The binder covers a surface made of loops and strands on the mitochondrial 10 kDa heat shock protein. An oily stretch near the start of the target's chain lies between a polar, lysine-bearing turn and a set of strands leading to an acidic loop. Structures and effects on binding all come from computation, with nothing tested at the bench.

Target sequence: MAKAFRKFLPMFDRVLVERFSAETVTKGGIMIPEKSQGKVLQATVVAVGPGTTNKNGAVTPVSVTVGEKVLLPEYGGTKVVLDDKDYFLFRDADILGKYVE

Starting binder: SDDDENDERILEESIQKFAGEFRIGLRILQEELADILELARNPSGGGRRELRQALQLFAIQARLFLEHMRRQLRAMIRLLRRIIRAARRRRRRQ

The predicted pose of the binder on its target:
Amino acid sequence: MAKAFRKFLPMFDRVLVERFSAETVTKGGIMIPEKSQGKVLQATVVAVGPGTTNKNGAVTPVSVTVGEKVLLPEYGGTKVVLDDKDYFLFRDADILGKYVE
Amino acid sequence: SDDDENDERILEESIQKFAGEFRIGLRILQEELADILELARNPSGGGRRELRQALQLFAIQARLFLEHMRRQLRAMIRLLRRIIRAARRRRRRQ
């Protein structure tokens, strides 16, 4: 039986991200209930859309690339489950910033 | 006039943008449907879960596609109405 799974391609200016794990808090040996933890706003880009076409006919690519670390807004995004993992879709323009290293 | 010619040029550019983005978005949806059909024909050990996730993804992407294309179409209709109104004003002056 052949299993064919294609790489996810977000629409237009959308970016798929994976939020950072909250493991750092639990590594200190303290068990913290999930609803007591603040939302993790750091994420890694895992897929990018093709961008949008502006009125000049030119393509405006998304501002981030796969593998980059980004800061997300506190609200927004659309949850997507892929291979039993939670991912989030955000508009490129709604991403607050990139971590440079 | 210069404004009327500019509006018509912008409309032409908007039509090309619409067609290009429609084609790209439709291709993405077609690929996702192909994946859904393959999962439905050849279920793996987690096949029901995988199919459900693929259907959810398709629904999200289809909504984004339709909303984006609807916004583009509304903008084009507003521009077309402006062009028609300008043409009507020119006819009345003659």
């Amino acid at each position: 039986m052949a299993k064919a799974f294609r790489k996810f391609l977000p629409m237009f200016d959308r970016v798929l991200v994976e939020r950072f794990s909250a493991e750092t808090v639990t590594k200190g040996g303290i068990m913290i209930p999930e609803k007591s933890q603040g939302k993790v706003l750091q994420a890694t880009v895992v897929a990018v859309g093709p961008g949008t076409t502006n009125k000049n006919g030119a393509v405006t690519p998304v501002s981030v690339t796969v593998g980059e670390k980004v800061l997300l807004p506190e609200y927004g995004g659309t949850k997507v489950v892929l291979d039993d993992k939670d991912y989030f879709l955000f508009r490129d323009a709604d991403i607050l910033g990139k971590y440079v290293e | 006039s210069d404004d009327d010619e500019n509006d018509e040029r912008i409309l032409e550019e908007s039509i090309q943008k619409f067609a290009g983005e429609f084609r790209i978005g439709l291709r993405i949806l077609q690929e996702e449907l192909a994946d859904i059909l393959e999962l439905a024909r050849n279920p793996s050990g987690g096949g029901r879960r995988e199919l459900r996730q693929a259907l959810q993804l398709f629904a999200i992407q289809a909504r984004l596609f339709l909303e984006h294309m609807r916004r583009q179409l509304r903008a084009m209709i507003r521009l077309l109405r402006r062009i028609i109104r300008a043409a009507r004003r020119r006819r009345r002056r003659q």

This 94-residue minibinder meets the target with two helices. Helix 1 runs past the target's Thr53, Phe12, Met11 and Leu9, while helix 2 spans its Asp84, Phe8, Met11 and Phe12. Each candidate is made from, and compared with, the best design so far, called the parent. Mutated residues always belong to the binder, and the residues they touch belong to the target.

The first candidate is Glu21→Asn + His68→Glu. Glu21 rests on Phe12 and Thr53 and hydrogen-bonds to the Thr53 backbone; His68 lies against Phe12. The pair ranks better and becomes the parent. Both new residues keep those contacts. The binder's Ile24 and Met69 now reach Phe12 and its Leu64 reaches Met11, although its Lys17 leaves Thr53. A snugger fit around the oily stretch may explain the gain, but neither mutation can be credited alone.

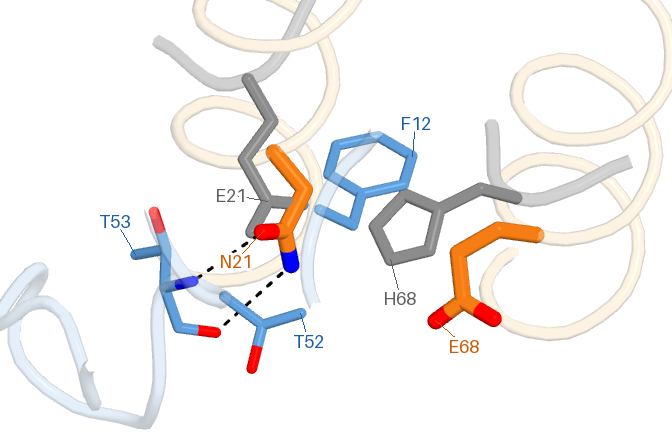
Glu21→Asn + His68→Glu beside Phe12, Thr52 and Thr53, with old side chains gray, new ones orange and target residues blue. Throughout, dashed lines are the polar contacts of just the one model drawn; the text counts only contacts that most of the models share.

In Lys17→Leu + Leu57→Gly, the lysine being replaced touches Asn54, and the leucine sits against Phe8 and Leu82. This candidate ranks far worse, and no reliable complex emerges. Glycine probably leaves a hydrophobic contact unfilled and loosens helix 2, though the change at 17 may contribute.

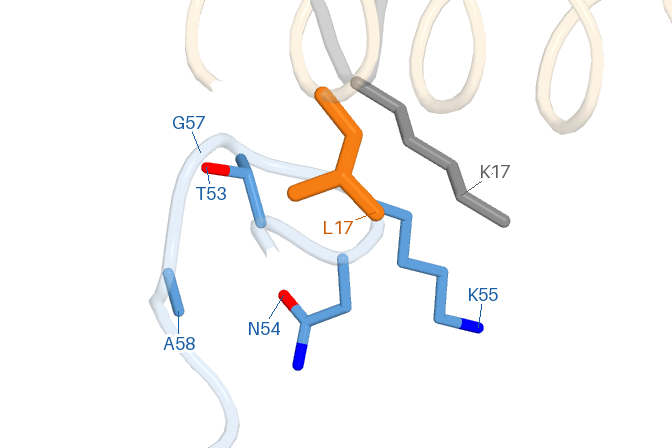
Lys17→Leu overlaid on the parent's pose, near target Thr53, Asn54 and Lys55.

Glu32→Lys + Met69→Gly alters a glutamate that grazes Phe8 and Leu9 and a methionine resting on Phe12. Binding is predicted to weaken sharply, with no dependable placement. Uncovering Phe12 could be costly, as could reversing a charge near the target's basic N-terminal segment.

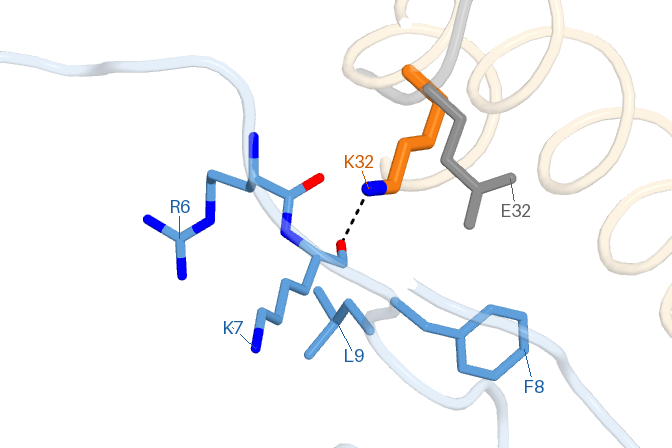
Glu32→Lys beside target Arg6, Lys7, Phe8 and Leu9.

Glu13→Ala + Leu29→Ala trims side chains that touch Lys55 and Met11, respectively. The ranking hardly moves, and the parent stays. Ala13 only brushes Lys55 and Ala29 has no lasting contact, while the binder's Asn21 gains Thr52 and its Ile60 settles on Thr78. Both trimmed contacts seem dispensable, or are offset by these gains.

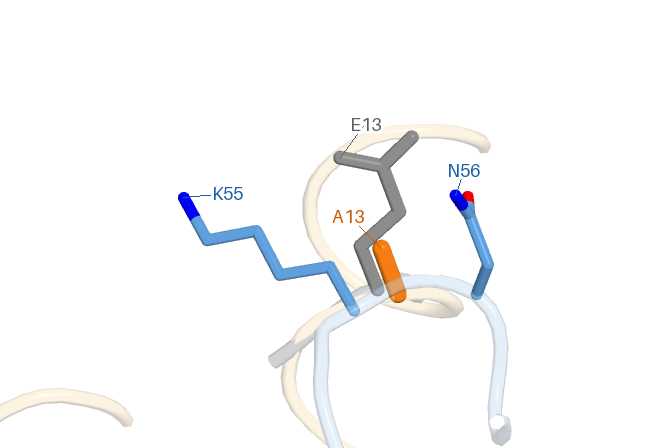
Glu13→Ala beside target Lys55 and Asn56.

Next is Ile60→Val + Phe65→Tyr. Ile60 skims Thr78, Lys79, Val80 and Leu89, and Phe65 lies on Met11 and Phe12. Predicted binding is essentially unchanged, so neither mutation is kept. Val60 fits against Thr78 and Val80, and Tyr65 holds the same partners as before. Both preserve the original character, one branched and oily, the other aromatic.

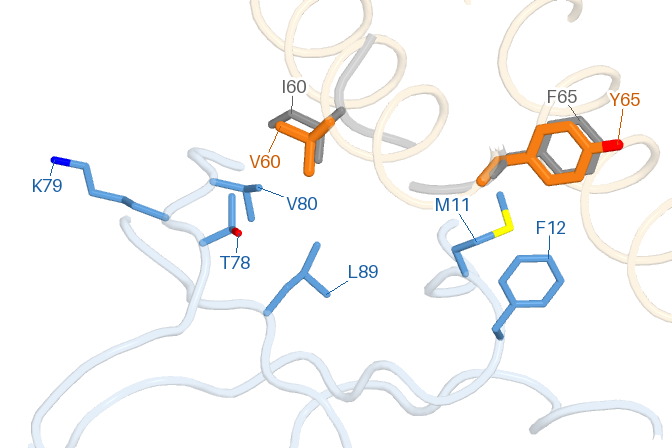
Ile60→Val + Phe65→Tyr with target Met11, Phe12, Thr78 and Val80.

Leu57→Glu + Phe65→Tyr changes the leucine on Phe8 and Leu82 along with the ring on Met11 and Phe12. It is predicted to diminish binding greatly, leaving the binder's position uncertain. Since Tyr65 was tolerated before, the likelier cause is Glu57, whose charge would be costly to bury among oily groups.

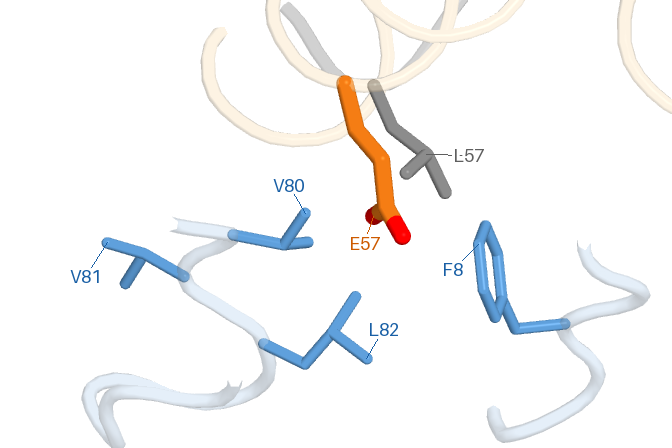
Leu57→Glu overlaid on the parent's pose, near target Phe8, Val80 and Leu82.

Asn21→Ile + Gln53→Tyr replaces the asparagine that touches Phe12 and bonds to the Thr53 backbone, plus a glutamine lightly touching the stretch from Val81 to Asp84. The result ranks much worse and yields no convincing complex. Branched isoleucine may fit poorly beside Thr53, or tyrosine may crowd the acidic loop.

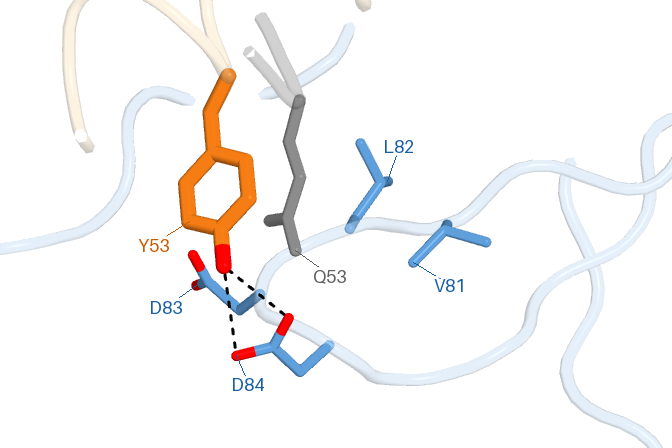
Gln53→Tyr beside target Val81, Leu82, Asp83 and Asp84.

With Leu29→Asn + Phe65→Tyr, both original residues touch Met11, and Phe65 also meets Phe12. A steep loss of binding is predicted, and the docking becomes unreliable. Alanine at 29 and tyrosine at 65 were each tolerated in other pairs, so the trouble may be a polar amide beside Met11, perhaps compounded by the tyrosine's hydroxyl.

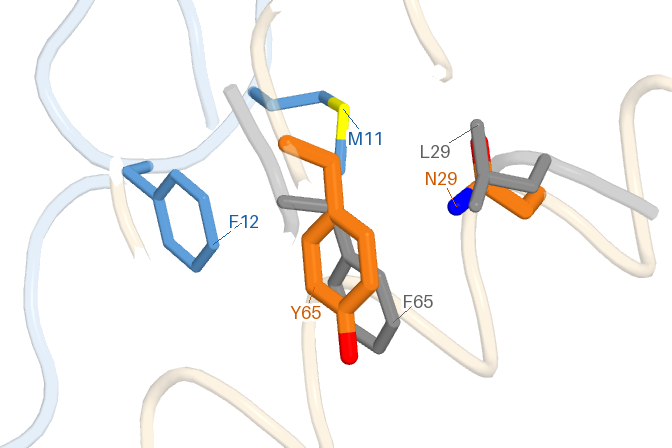
Phe65→Tyr + Leu29→Asn around target Met11 and Phe12.

Ile60→Gln + Gln61→Val changes neighbors on helix 2. Ile60 skims the strands around Val80, while Gln61 lies against Phe8, Pro10 and Met11 and hydrogen-bonds to the backbone of Leu9 and Met11. This pair ranks far worse, with no trustworthy arrangement. Valine cannot make those side-chain hydrogen bonds, which plausibly hold the helix in register, though a polar residue at 60 may also hurt.

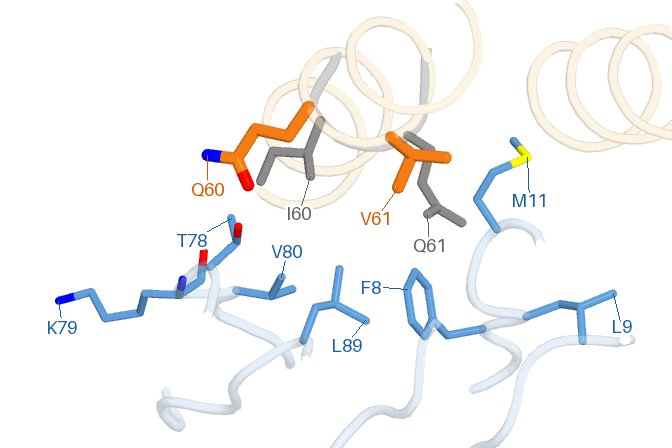
Gln61→Val + Ile60→Gln overlaid on the parent's pose, near target Phe8, Leu9, Met11 and Val80.

Leu29→Lys + Glu32→Leu revisits the leucine on Met11 and the glutamate at the edge of Phe8 and Leu9. Predicted binding weakens severely, and the binder finds no clear seat. A charge beside Met11 may be harder to accommodate than alanine was, but losing Glu32 could matter too.

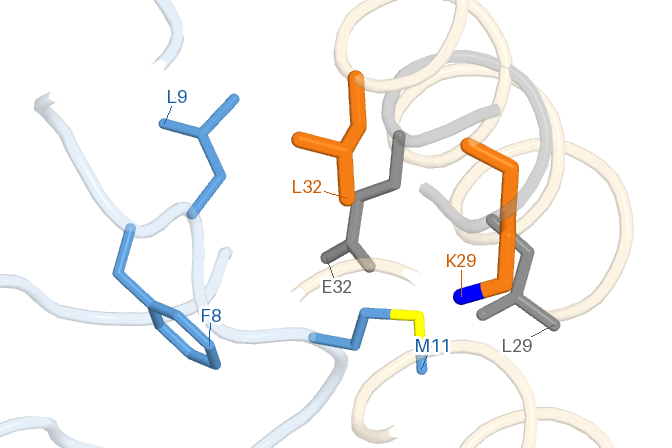
Leu29→Lys + Glu32→Leu beside target Phe8, Leu9 and Met11.

In Arg49→Asn + Leu57→Asp, the arginine forms a salt bridge with Asp84 and the leucine covers Phe8 and Leu82. The candidate ranks far below the parent and cannot be placed with confidence. Either change could be responsible, since one removes an ion pair and the other puts an acid on a hydrophobic patch.

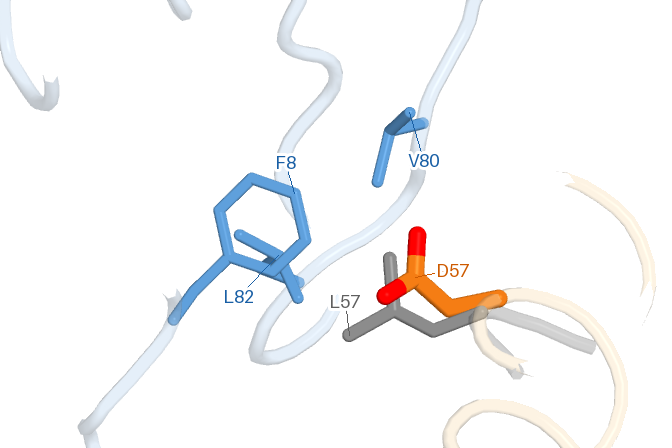
Leu57→Asp overlaid on the parent's pose, near target Phe8, Val80 and Leu82.

Asn21→Leu + Leu57→Tyr alters the contact with Phe12 and Thr53 together with the one on Phe8 and Leu82. It ranks about level with the parent and is not carried forward. The binder shifts, and its Lys17 and Ile28 lose contacts as its Ile24, Ile60 and Leu64 gain some. Leu21 keeps its neighbors without the hydrogen bond, so that bond appears replaceable. Tyr57 still covers Phe8 and Leu82, reaches Arg6 and Lys7, and bonds to the Arg6 backbone. Its ring apparently stands in for leucine while its hydroxyl finds a partner.

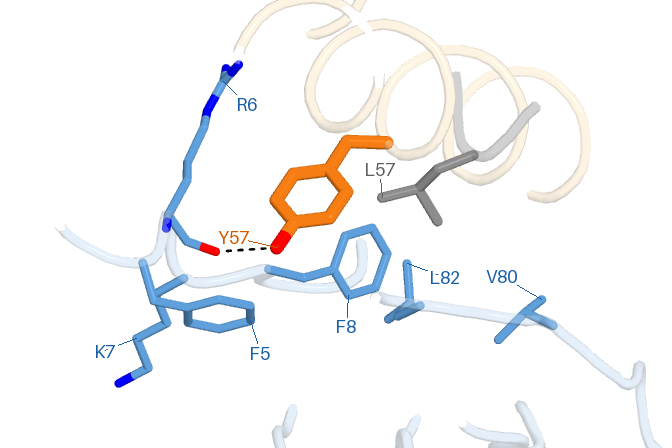
Leu57→Tyr among target Arg6, Lys7, Phe8 and Leu82.

Asn21→Trp + Glu32→Phe puts rings where the parent meets Phe12 and Thr53 and grazes Phe8 and Leu9. These mutations are predicted to diminish binding drastically, and no well-defined complex remains. Tryptophan may be too large for a site that accepts asparagine and leucine, although Glu32 is again lost alongside it.

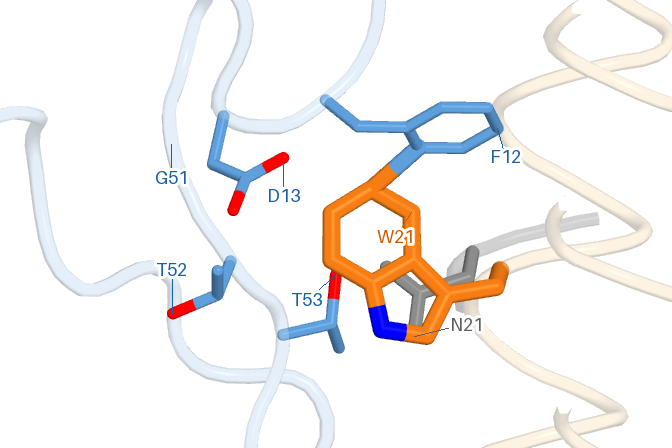
Asn21→Trp beside target Phe12, Thr52 and Thr53.

Leu57→Trp + Glu68→Trp enlarges the residue on Phe8 and Leu82 and the one on Phe12. It ranks much worse, without a credible binding position. Tyrosine fitted at 57 in a shifted complex, so the broader indole may exceed the room available there, or it may clash at 68.

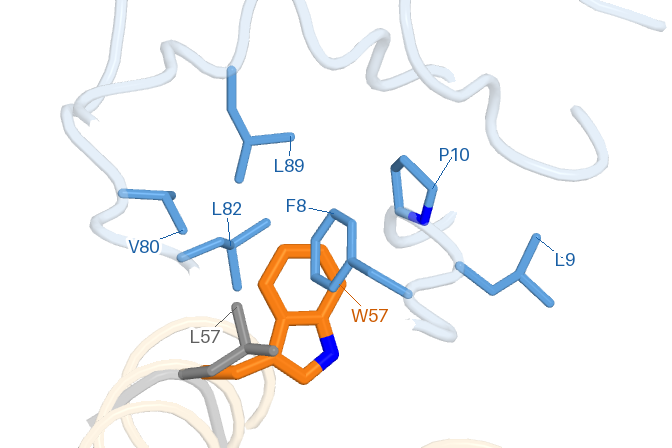
Leu57→Trp overlaid on the parent's pose, near target Phe8, Val80 and Leu82.

Gly20→Arg + Leu64→Gln changes a glycine just touching Thr53 and a leucine lying on Met11 and Arg14. A large drop in binding is predicted, and the geometry is left unresolved. Arginine may not fit where helix 1 passes close to the target, and glutamine would offer Met11 a less oily partner.

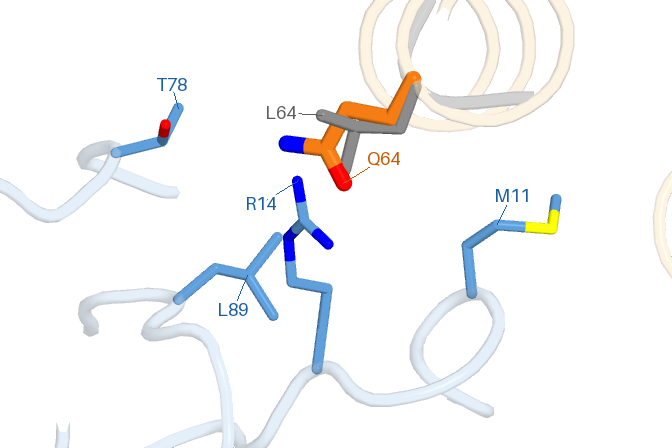
Leu64→Gln overlaid on the parent's pose, near target Met11, Arg14, Thr78 and Leu89.

Leu57→Arg + Arg63→Lys pairs the Phe8 and Leu82 contact with an arginine that brushes Thr78. The candidate ranks far worse and has no reliable docking. Because the change at 63 is conservative and peripheral, Arg57 is the main suspect, suggesting that this patch dislikes charge of either sign.

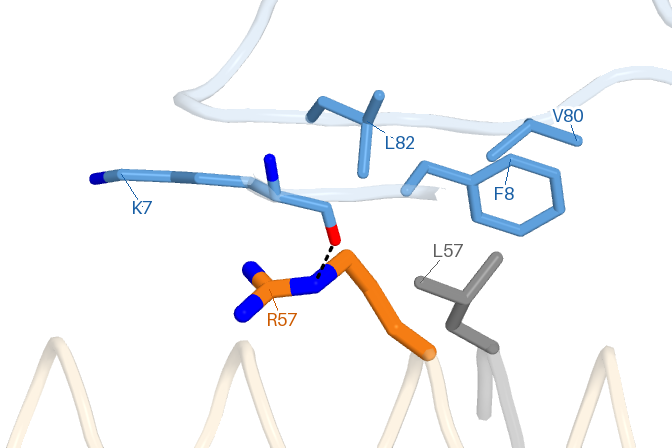
Leu57→Arg beside target Lys7, Phe8, Val80 and Leu82.

Ser14→Glu + Gln16→Arg changes two helix 1 residues with no lasting target contact. The pair is predicted to boost binding and becomes the new parent. Arg16 hydrogen-bonds to the Lys55 backbone, and the binder's Lys17 now leans on Lys55 too. Arginine's reach may help secure this turn, while any effect of Glu14, still out of contact, would be indirect.

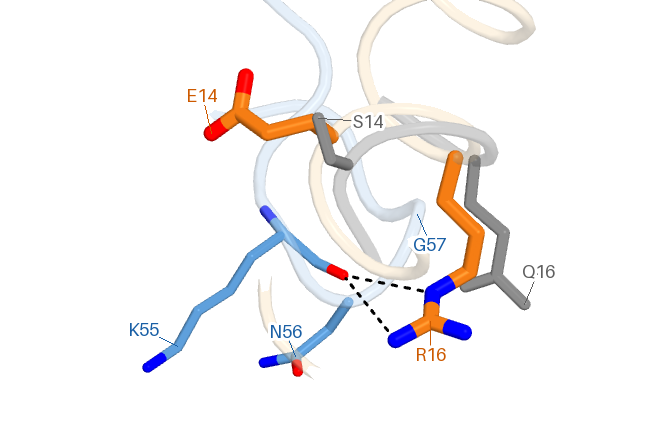
Gln16→Arg + Ser14→Glu near target Lys55, Asn56 and Gly57.

Arg16→Val + Glu50→Phe replaces that arginine, bonded to Lys55, and a glutamate touching Ala2. Predicted binding stays about the same, and the parent is retained. Val16 merely skims the turn, Phe50 grazes Asp83, and the binder's Ile24 leaves Phe12. The contacts do not explain the tie, which cautions against crediting the earlier gain to the Arg16 hydrogen bond alone.

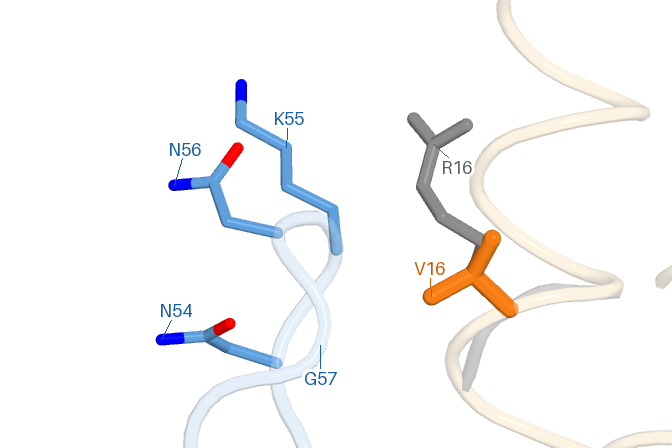
Arg16→Val beside target Asn54, Lys55, Asn56 and Gly57.

In Gln53→Asp + Leu64→Phe, the glutamine bonds to the Asp83 backbone and the leucine rests on Met11 and Arg14. This candidate is predicted to strengthen binding and takes over as parent. Asp53 keeps the bond and adds Leu82, while Phe64 extends its contacts to Thr78 and Leu89. The binder's Arg52 forms a salt bridge with Asp84, and its Gln56 touches Val80 and bonds to the Val81 backbone, though its Ile24 leaves Phe12. The ring probably fills spare room and the shorter aspartate may let helix 2 settle closer, but their contributions cannot be separated.

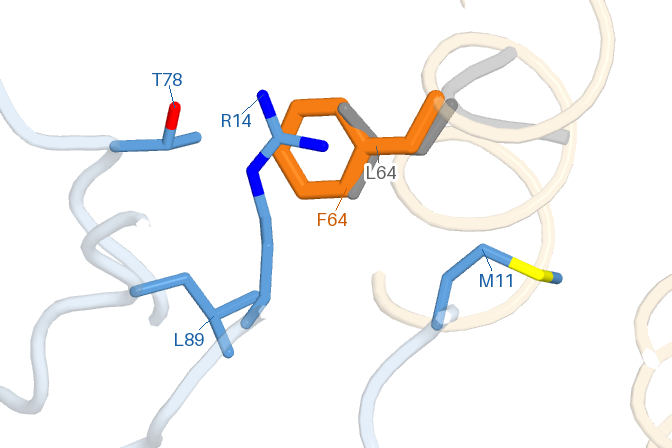
Leu64→Phe among target Met11, Arg14, Thr78 and Leu89.

That parent is the best design overall and ranks far better than the start, with a confidently predicted interface. It carries Ser14→Glu + Gln16→Arg + Glu21→Asn + Gln53→Asp + Leu64→Phe + His68→Glu.

Final binder: SDDDENDERILEEEIRKFAGNFRIGLRILQEELADILELARNPSGGGRRELRDALQLFAIQARFFLEEMRRQLRAMIRLLRRIIRAARRRRRRQ

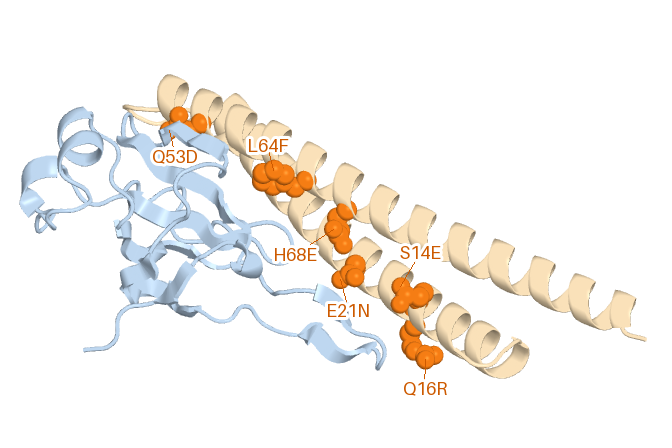
The whole final complex, with the target pale blue, the binder pale orange and side chains that differ from the start shown as orange spheres.

The predictions favor a binder that covers the target's Phe8, Met11 and Phe12 with well-fitted hydrophobic side chains. On the binder, that means leucine or possibly tyrosine at 57, phenylalanine at 64, an aromatic ring at 65, and oily residues at 28 and 69. Position 29 tolerates leucine or alanine, and 60 isoleucine or valine. Within this patch, the binder's Gln61 supplies an amide for the target's exposed backbone.

Around the edges, the favored design uses polar side chains. The binder's Asn21, Arg16, Asp53 and Gln56 bond to the target's backbone, its Arg49 and Arg52 face the acidic Asp83–Asp84 loop, and its Asp35 pairs with the target's Lys7. Its Arg71 remains near the target's like-charged Arg91, a possible weak spot that was not explored.

The predictions disfavor charge or glycine at binder position 57 most consistently. They also argue against polar residues at 29 or 64, tryptophan at 21, 57 or 68, and the loss of Gln61, Met69 or Glu32. Because every candidate carried two mutations, these position-by-position preferences remain inferences.